# Side-chain swaps in an antibody against a bacterial antitoxin

The target is a bacterial antitoxin, or possibly one domain of it. The site is made mostly of loops, with some helical residues, and mixes nonpolar side chains, charges and exposed backbone.

Target sequence: MGTMEDRIIVNPKIMLGKPVIKGTRITVEVILEKLAAGFTKEEILLDYPRLTEKDVHAVLEYASKLVRKLEPPKYAQTPFAKISR

The binder is an antibody Fv with a heavy chain (HC) and a light chain (LC).

Starting design: VH: QVQLVQSGGEVKKPGASVKVSCKASGYTFTDYPISWVRQAPGQGLEWMGWIYAPDGRANYEQKFQGRVTMTTDTSTGTAYMELRSLTSDDTAVYYCARGLYDEDLDIYTDAFGVWGQGTTVTVSS VL: DIQLTQSPDSLAVSLGERATINCKSSQSLSLSDPDDSELAWYQQKPGQPPKLLIYWASTRASGVPDRFSGSGSGTDFTLTISSLQAEDVAVYYCQQDLLSRYTFGGGTKVDIK

Co-folded model of the target and the binder:
Amino acid sequence: MGTMEDRIIVNPKIMLGKPVIKGTRITVEVILEKLAAGFTKEEILLDYPRLTEKDVHAVLEYASKLVRKLEPPKYAQTPFAKISR
Amino acid sequence: QVQLVQSGGEVKKPGASVKVSCKASGYTFTDYPISWVRQAPGQGLEWMGWIYAPDGRANYEQKFQGRVTMTTDTSTGTAYMELRSLTSDDTAVYYCARGLYDEDLDIYTDAFGVWGQGTTVTVSS
Amino acid sequence: DIQLTQSPDSLAVSLGERATINCKSSQSLSLSDPDDSELAWYQQKPGQPPKLLIYWASTRASGVPDRFSGSGSGTDFTLTISSLQAEDVAVYYCQQDLLSRYTFGGGTKVDIK
């Protein structure tokens, strides 16, 4: 199994089931928010001593996969089309 | 059993350096950062920094930047804290500490569940 | 840096009575879940290292008696000793572990009245 997929877990007992980095209560969301605020990977790793560079990469990979699921298919299955059914 | 055992107390003159050791046992040393916390006589706890053995990353409290170096020896499971340019204000007990592992949730936290016994450093002219 | 302010500085409580210690943070200690907070409580007796009592604001560490409980979230936290015993005379510290430049409160000394 790829190390990036093994690094993000979902457990309903942890952070209400939000995706977290395995072994922590640090959510994918918090890391993405720090990156969006302009924090570098190196700065984030200073804030969270247990995190590694692979964990930050796993957050980005997880987000990329999530965004891919939201893209419409070639035949445009838009939110309005689903709502109208 | 999980233990952190520190080197013995030291008496230093102003301007000298001190290097305190912290030998870990009973767990995988590379799984946890080691923090250093000091306490001046009659005062509260003051976090100094942490060191993470696998990649050597360290983060130091602002007031110690430039005066402190934290290192590890992974082969012996030992962390070191060196404080340079000592003054009488550096007289304190110095502790190493390790975070906690919550077995129920499989989570590591930086709440310090394991502490060394402390190393007294006295700086006097 | 996150500042932690404890109150009171000292507290005298009769044996068997409840002791209440407060810790206030200069900024929220919650991650994405507003009910989760990165705050720990320690007990320290003279000549000893601190001992972890509570982590995640309310989770009791292993081996800690049930009379110790933590509560609060966000910026306001409380350590409660429900029935003070002689061995509970100590100084108590809160600590934030939300961000790596960790900070401690100034401490609260608890004595028997």

Numbering runs sequentially along each chain rather than following an antibody scheme. Binder residues carry HC or LC, and all other residues are the target's. Each trial is compared with the baseline, the best design up to that point. All structures and changes in binding here come from computation, and none from measurement.

## CDR-L3 and CDR-H2 along target L46 to R50

Q: Trial 1 swaps leucine for LC Y102, a CDR-L3 tyrosine that only grazes target P49. Is predicted binding enhanced by LC Y102L?

A: No, it is predicted to be diminished. The leucine finds no lasting contact. LC S100 gains packing on P49, but LC S32 loses its contacts with K18 and E29. The tyrosine may help position the LC loops, since its own slight contact hardly explains the loss.

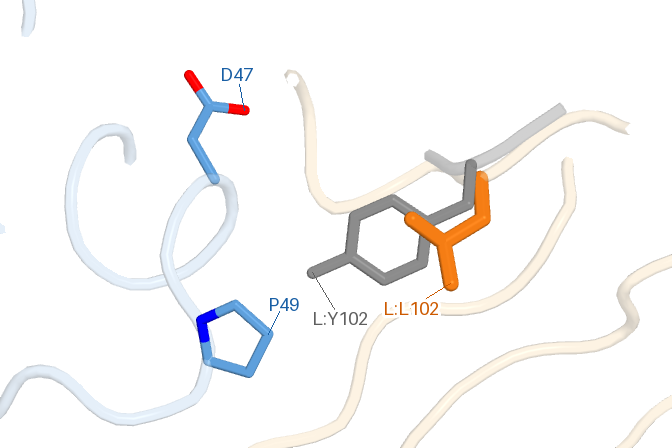
LC Y102L near target D47 and P49, with the old side chain in gray, the new one in orange and target residues in blue. Dashes in these pictures mark polar contacts in a single prediction; the description keeps to bonds found in a majority of the models.

Q: Trial 2 concerns HC N59 in CDR-H2, which rests against target L46 and hydrogen-bonds to its backbone. True or false: in the model, HC N59K would favor binding.

A: True. Predicted binding improves, and the swap joins the baseline. Lysine keeps the hydrogen bond and adds a salt bridge to D47. CDR-L1 contacts also shift, from LC S32 toward LC D33 and LC P34. The likely benefit is a long, positive side chain that reaches both a backbone carbonyl and the neighboring acid.

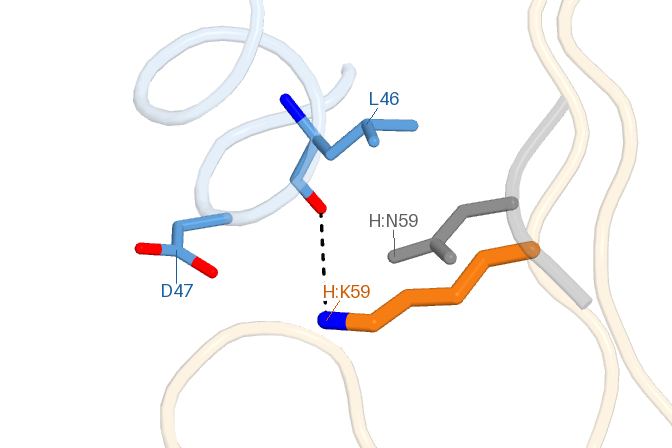
HC N59K beside target L46 and D47.

Q: Trial 3 puts glutamine in place of HC Y52, which lightly brushes target P49 and R50. Could HC Y52Q weaken the modelled interaction?

A: Yes, it is predicted to weaken it, and the tyrosine stays. Glutamine retains only a faint contact with P49. So small a change in contacts explains little, though a flexible polar chain may fill this space less well than a flat ring.

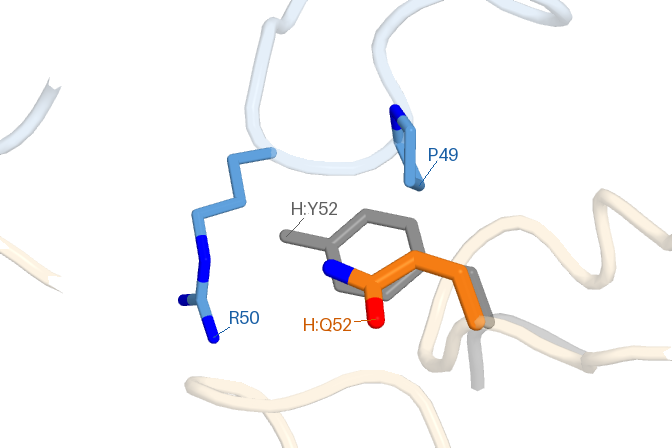
HC Y52Q with target P49 and R50.

Q: Trial 4 turns to LC S100, which hydrogen-bonds to the backbone of target L46 and lies against P49. Is computed binding enhanced by LC S100V?

A: No, computed binding is greatly diminished. Valine presses against D47 and P49 but has no hydroxyl for the hydrogen bond. HC K59 also loses its bond to L46, and CDR-L1 contacts rearrange. A branched side chain probably crowds a spot where both chains approach the target backbone.

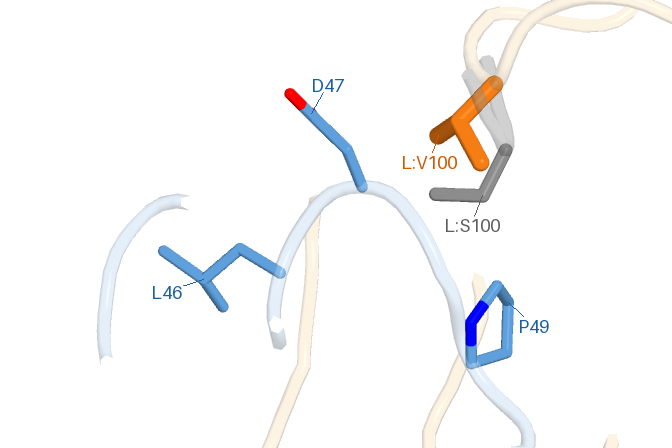
LC S100V among target L46, D47 and P49.

## CDR-L1, CDR-H2 and CDR-L3 across the site

Q: Trial 5 changes LC S32 in CDR-L1, now only just in reach of target M15. True or false: relative to the baseline, LC S32N would favor predicted binding.

A: False; binding is expected to be about the same, so the baseline stands. Asparagine packs against M15 and hydrogen-bonds to T27. These contacts may only repay the cost of taking its amide away from water.

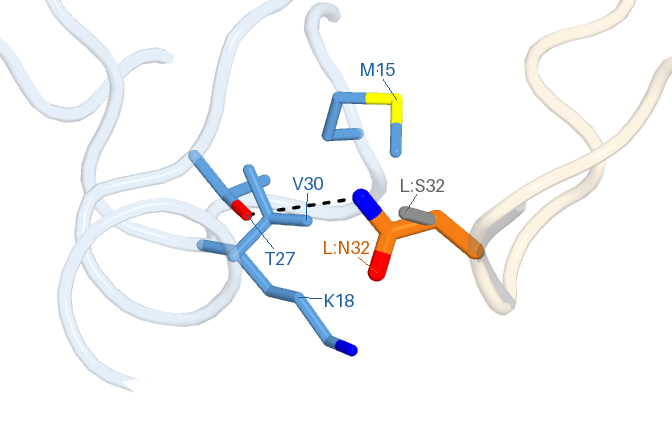
LC S32N with target M15, K18, T27 and V30.

Q: Trial 6 removes the hydroxyl from HC Y52, the tyrosine skimming target P49 and R50. Could HC Y52F weaken the predicted interaction?

A: Unlikely; it is predicted to stay similar, and the swap is not carried forward. Phenylalanine makes only glancing contact with P49, just as glutamine does, yet avoids glutamine's penalty. This suggests that the aromatic ring matters, perhaps as support for its neighbors, while the hydroxyl is dispensable.

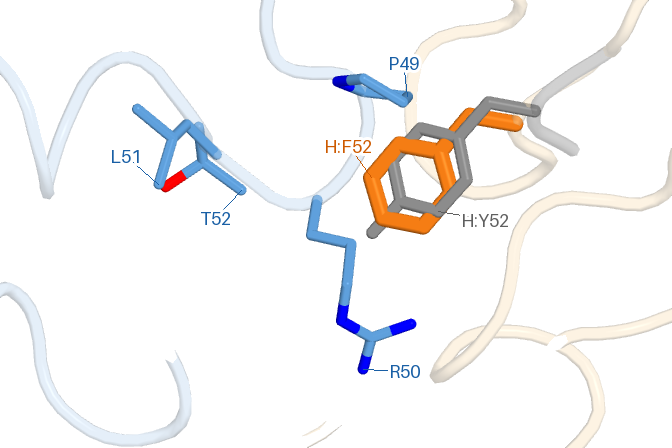
HC Y52F near target P49, R50, L51 and T52.

Q: Trial 7 replaces HC K59, with its hydrogen bond to the target L46 backbone and its salt bridge to D47. Is modelled binding enhanced by HC K59Y?

A: No, it is sharply diminished in the model. Tyrosine leans on L46 but makes neither polar contact. CDR-L1 loses contacts with M15, L16 and K18, although LC D36 gains a salt bridge to R25. Together with trial 2, this points to the value of a positive charge beside D47.

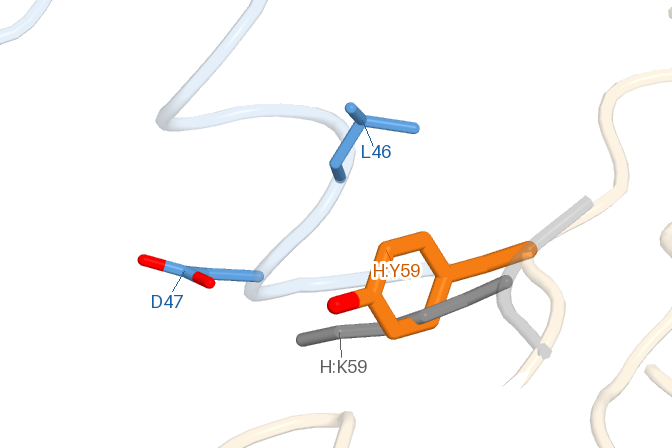
HC K59Y next to target L46 and D47.

Q: Trial 8 removes the side chain of LC S100, which bonds to the target L46 backbone and touches P49. True or false: LC S100G would favor computed binding.

A: True. Predicted binding strengthens, and glycine joins HC K59 in the baseline. Its backbone hydrogen-bonds to that of D47, while HC Y52 settles against R50. Serine makes the same backbone bond in the starting design, so size may be the better explanation: glycine outperforms serine, and valine does far worse, as expected of a tight space.

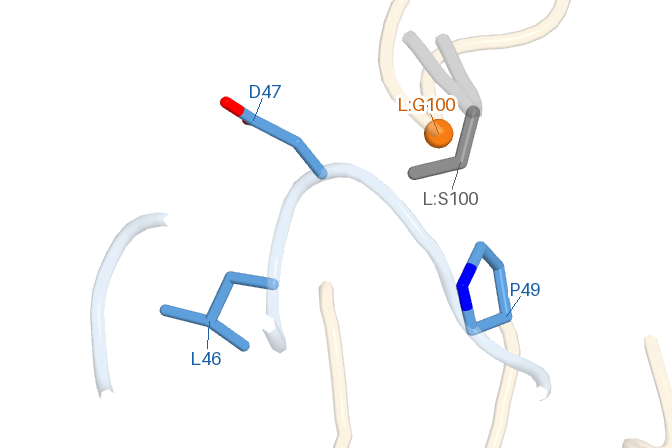
LC S100G alongside target L46, D47 and P49.

Q: Trial 9 repeats LC S32N on the new baseline, where the serine sits at the fringe of target M15, T27 and V30. Could the swap weaken the modelled interaction?

A: Unlikely; the prediction is again similar, and serine remains. Asparagine now lies against V30, and LC L99 picks up Y48. On both baselines extra contacts bring no clear gain, which suggests this position accepts either small polar residue.

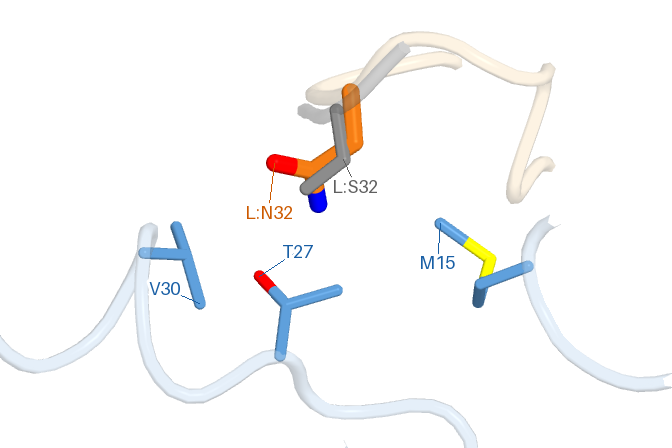
LC S32N near target M15, T27 and V30.

## The HC loops around target G23 and R50

Q: Trial 10 moves to HC I107 in CDR-H3, nestled against target I14, G23, T24 and R25. Is predicted binding enhanced by HC I107F?

A: No, predicted binding is diminished. Phenylalanine keeps I14 and G23 but loses T24 and R25. HC L105 also comes away from I14, and HC Y52 from R50. The larger, rigid ring probably follows this surface less closely than isoleucine does.

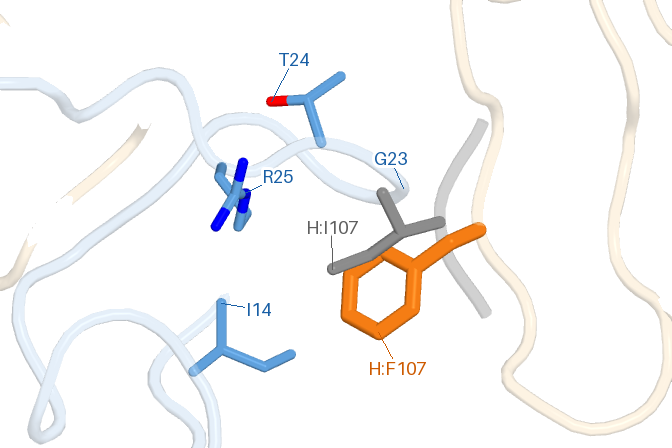
HC I107F with target I14, G23, T24 and R25.

Q: Trial 11 reverses the charge of HC R57, which lies along target L45 and hydrogen-bonds to the backbone of L45, P49 and L51. True or false: HC R57D would favor binding in the model.

A: False; it is predicted to disfavor binding strongly. The variant cannot be placed reliably on the target, so its contacts are unknown. Arginine donates hydrogen bonds to a cluster of carbonyl oxygens, whereas aspartate is short, negative and unable to donate. The swap probably removes an anchor.

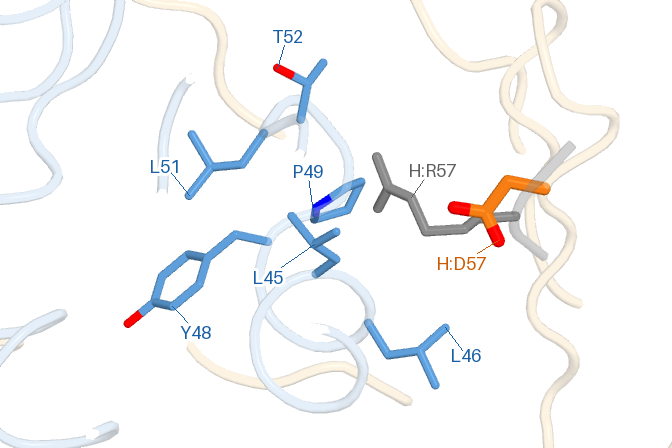
HC R57D, laid onto the earlier design's pose, with target L45, L46, Y48, P49, L51 and T52.

Q: Trial 12 strips the ring from HC Y32, a CDR-H1 residue with no consistent target contact. Could HC Y32G weaken the computed interaction?

A: Unlikely; it is expected to stay similar, and the baseline is unchanged. Glycine comes just within reach of R50, HC T109 gains a backbone hydrogen bond to R50, and LC L99 meets Y48. Meanwhile HC Y52, HC R57 and HC I107 give up contacts with R50, P49 and R25, respectively. The gains and losses may cancel.

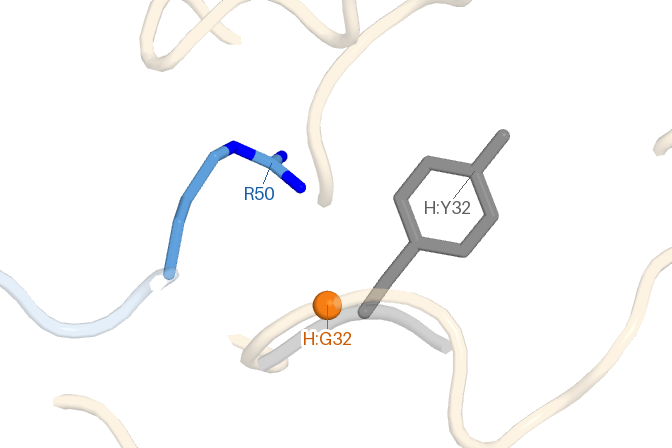
HC Y32G beside target R50.

Q: Trial 13 neutralizes HC D110, a CDR-H3 aspartate in marginal contact with target P49 and R50. Is computed binding enhanced by HC D110N?

A: Yes, it is predicted to be enhanced, and the swap enters the baseline. Asparagine has no stable contact with the target, so contacts do not explain the gain. One possibility is that a neutral amide costs less to shield from water than a charged carboxylate.

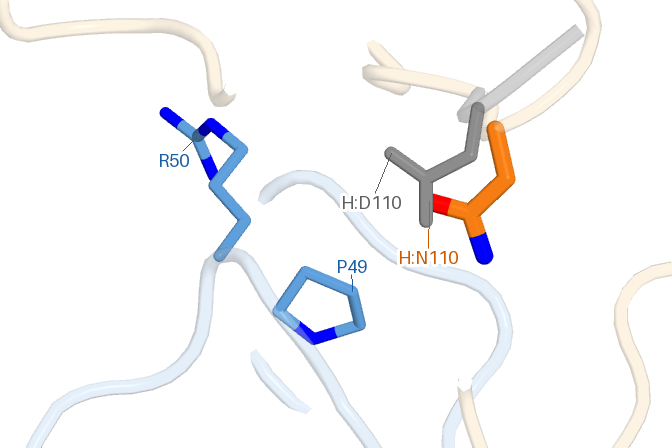
HC D110N near target P49 and R50.

## CDR-L2 at target R25 and CDR-H2 at target L45

Q: Trial 14 puts glutamate in place of LC W56, whose ring rests against target R25. True or false: relative to the baseline, LC W56E would favor predicted binding.

A: False; it is predicted to disfavor binding. Glutamate still touches R25 and even forms a salt bridge with it, but LC D33 loses its bond to K18 and LC P34 leaves L16 and K18. With LC E38 already paired to R25, another acid may add little while costing a broad ring that could brace CDR-L1.

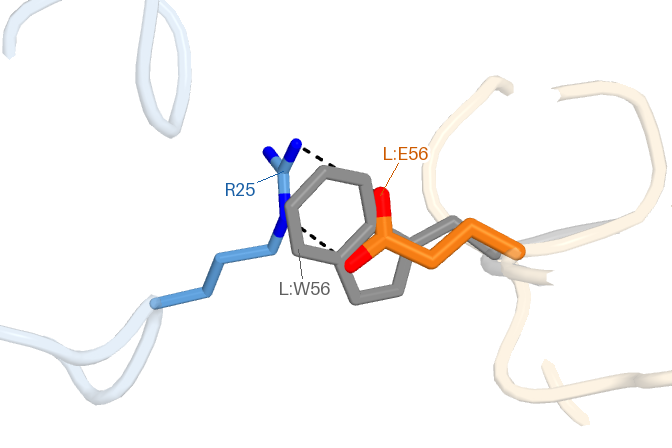
LC W56E with target R25.

Q: Trial 15 swaps lysine for HC R57, which contacts target L45 and bonds to the backbone of L45, P49 and L51. Could HC R57K weaken the modelled interaction?

A: Unlikely; predicted binding stays similar, and arginine is retained. Lysine reaches the same backbone groups, adds that of Y48, and packs against L45 and P49. Set beside the aspartate result, this suggests the position needs a long, positive hydrogen-bond donor, and either basic residue serves.

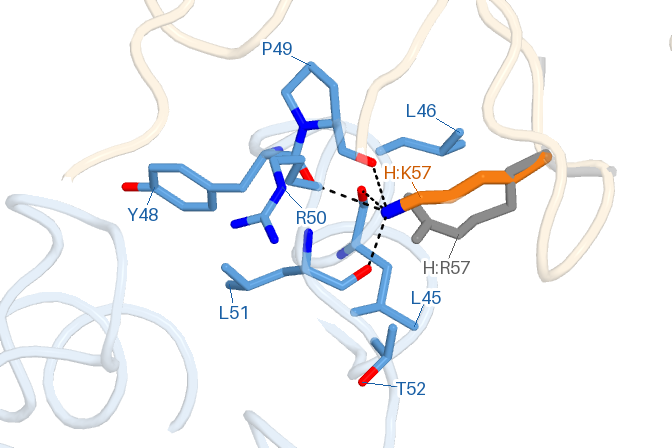
HC R57K among target L45, Y48, P49, L51 and their neighbors.

## The interface as a whole

The best design combines HC N59K/D110N with LC S100G. It is predicted to bind far better than the starting design, and its interface is modelled with confidence.

Final design: VH: QVQLVQSGGEVKKPGASVKVSCKASGYTFTDYPISWVRQAPGQGLEWMGWIYAPDGRAKYEQKFQGRVTMTTDTSTGTAYMELRSLTSDDTAVYYCARGLYDEDLDIYTNAFGVWGQGTTVTVSS VL: DIQLTQSPDSLAVSLGERATINCKSSQSLSLSDPDDSELAWYQQKPGQPPKLLIYWASTRASGVPDRFSGSGSGTDFTLTISSLQAEDVAVYYCQQDLLGRYTFGGGTKVDIK

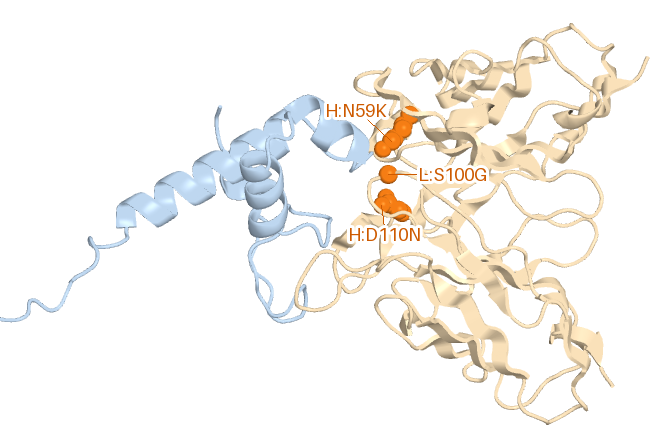
The final complex, with the target in pale blue, the binder in pale orange and the side chains that differ from the start as orange spheres.

The predictions favor a binder that closely follows the target from L45 to L51. That means arginine or lysine at HC 57 for the backbone carbonyls, lysine at HC 59 for L46 and D47, and glycine at LC 100, where room seems scarce. They also favor an aromatic ring at HC 52, tyrosine over leucine at LC 102 and asparagine over aspartate at HC 110, although direct contacts explain little of this. Around I14 and R25, they prefer isoleucine at HC 107 and tryptophan at LC 56.

The largest predicted penalties come from an acid at HC 57, tyrosine at HC 59 and valine at LC 100. Phenylalanine at HC 107 is also best avoided, as is trading the LC 56 ring for another salt bridge to R25.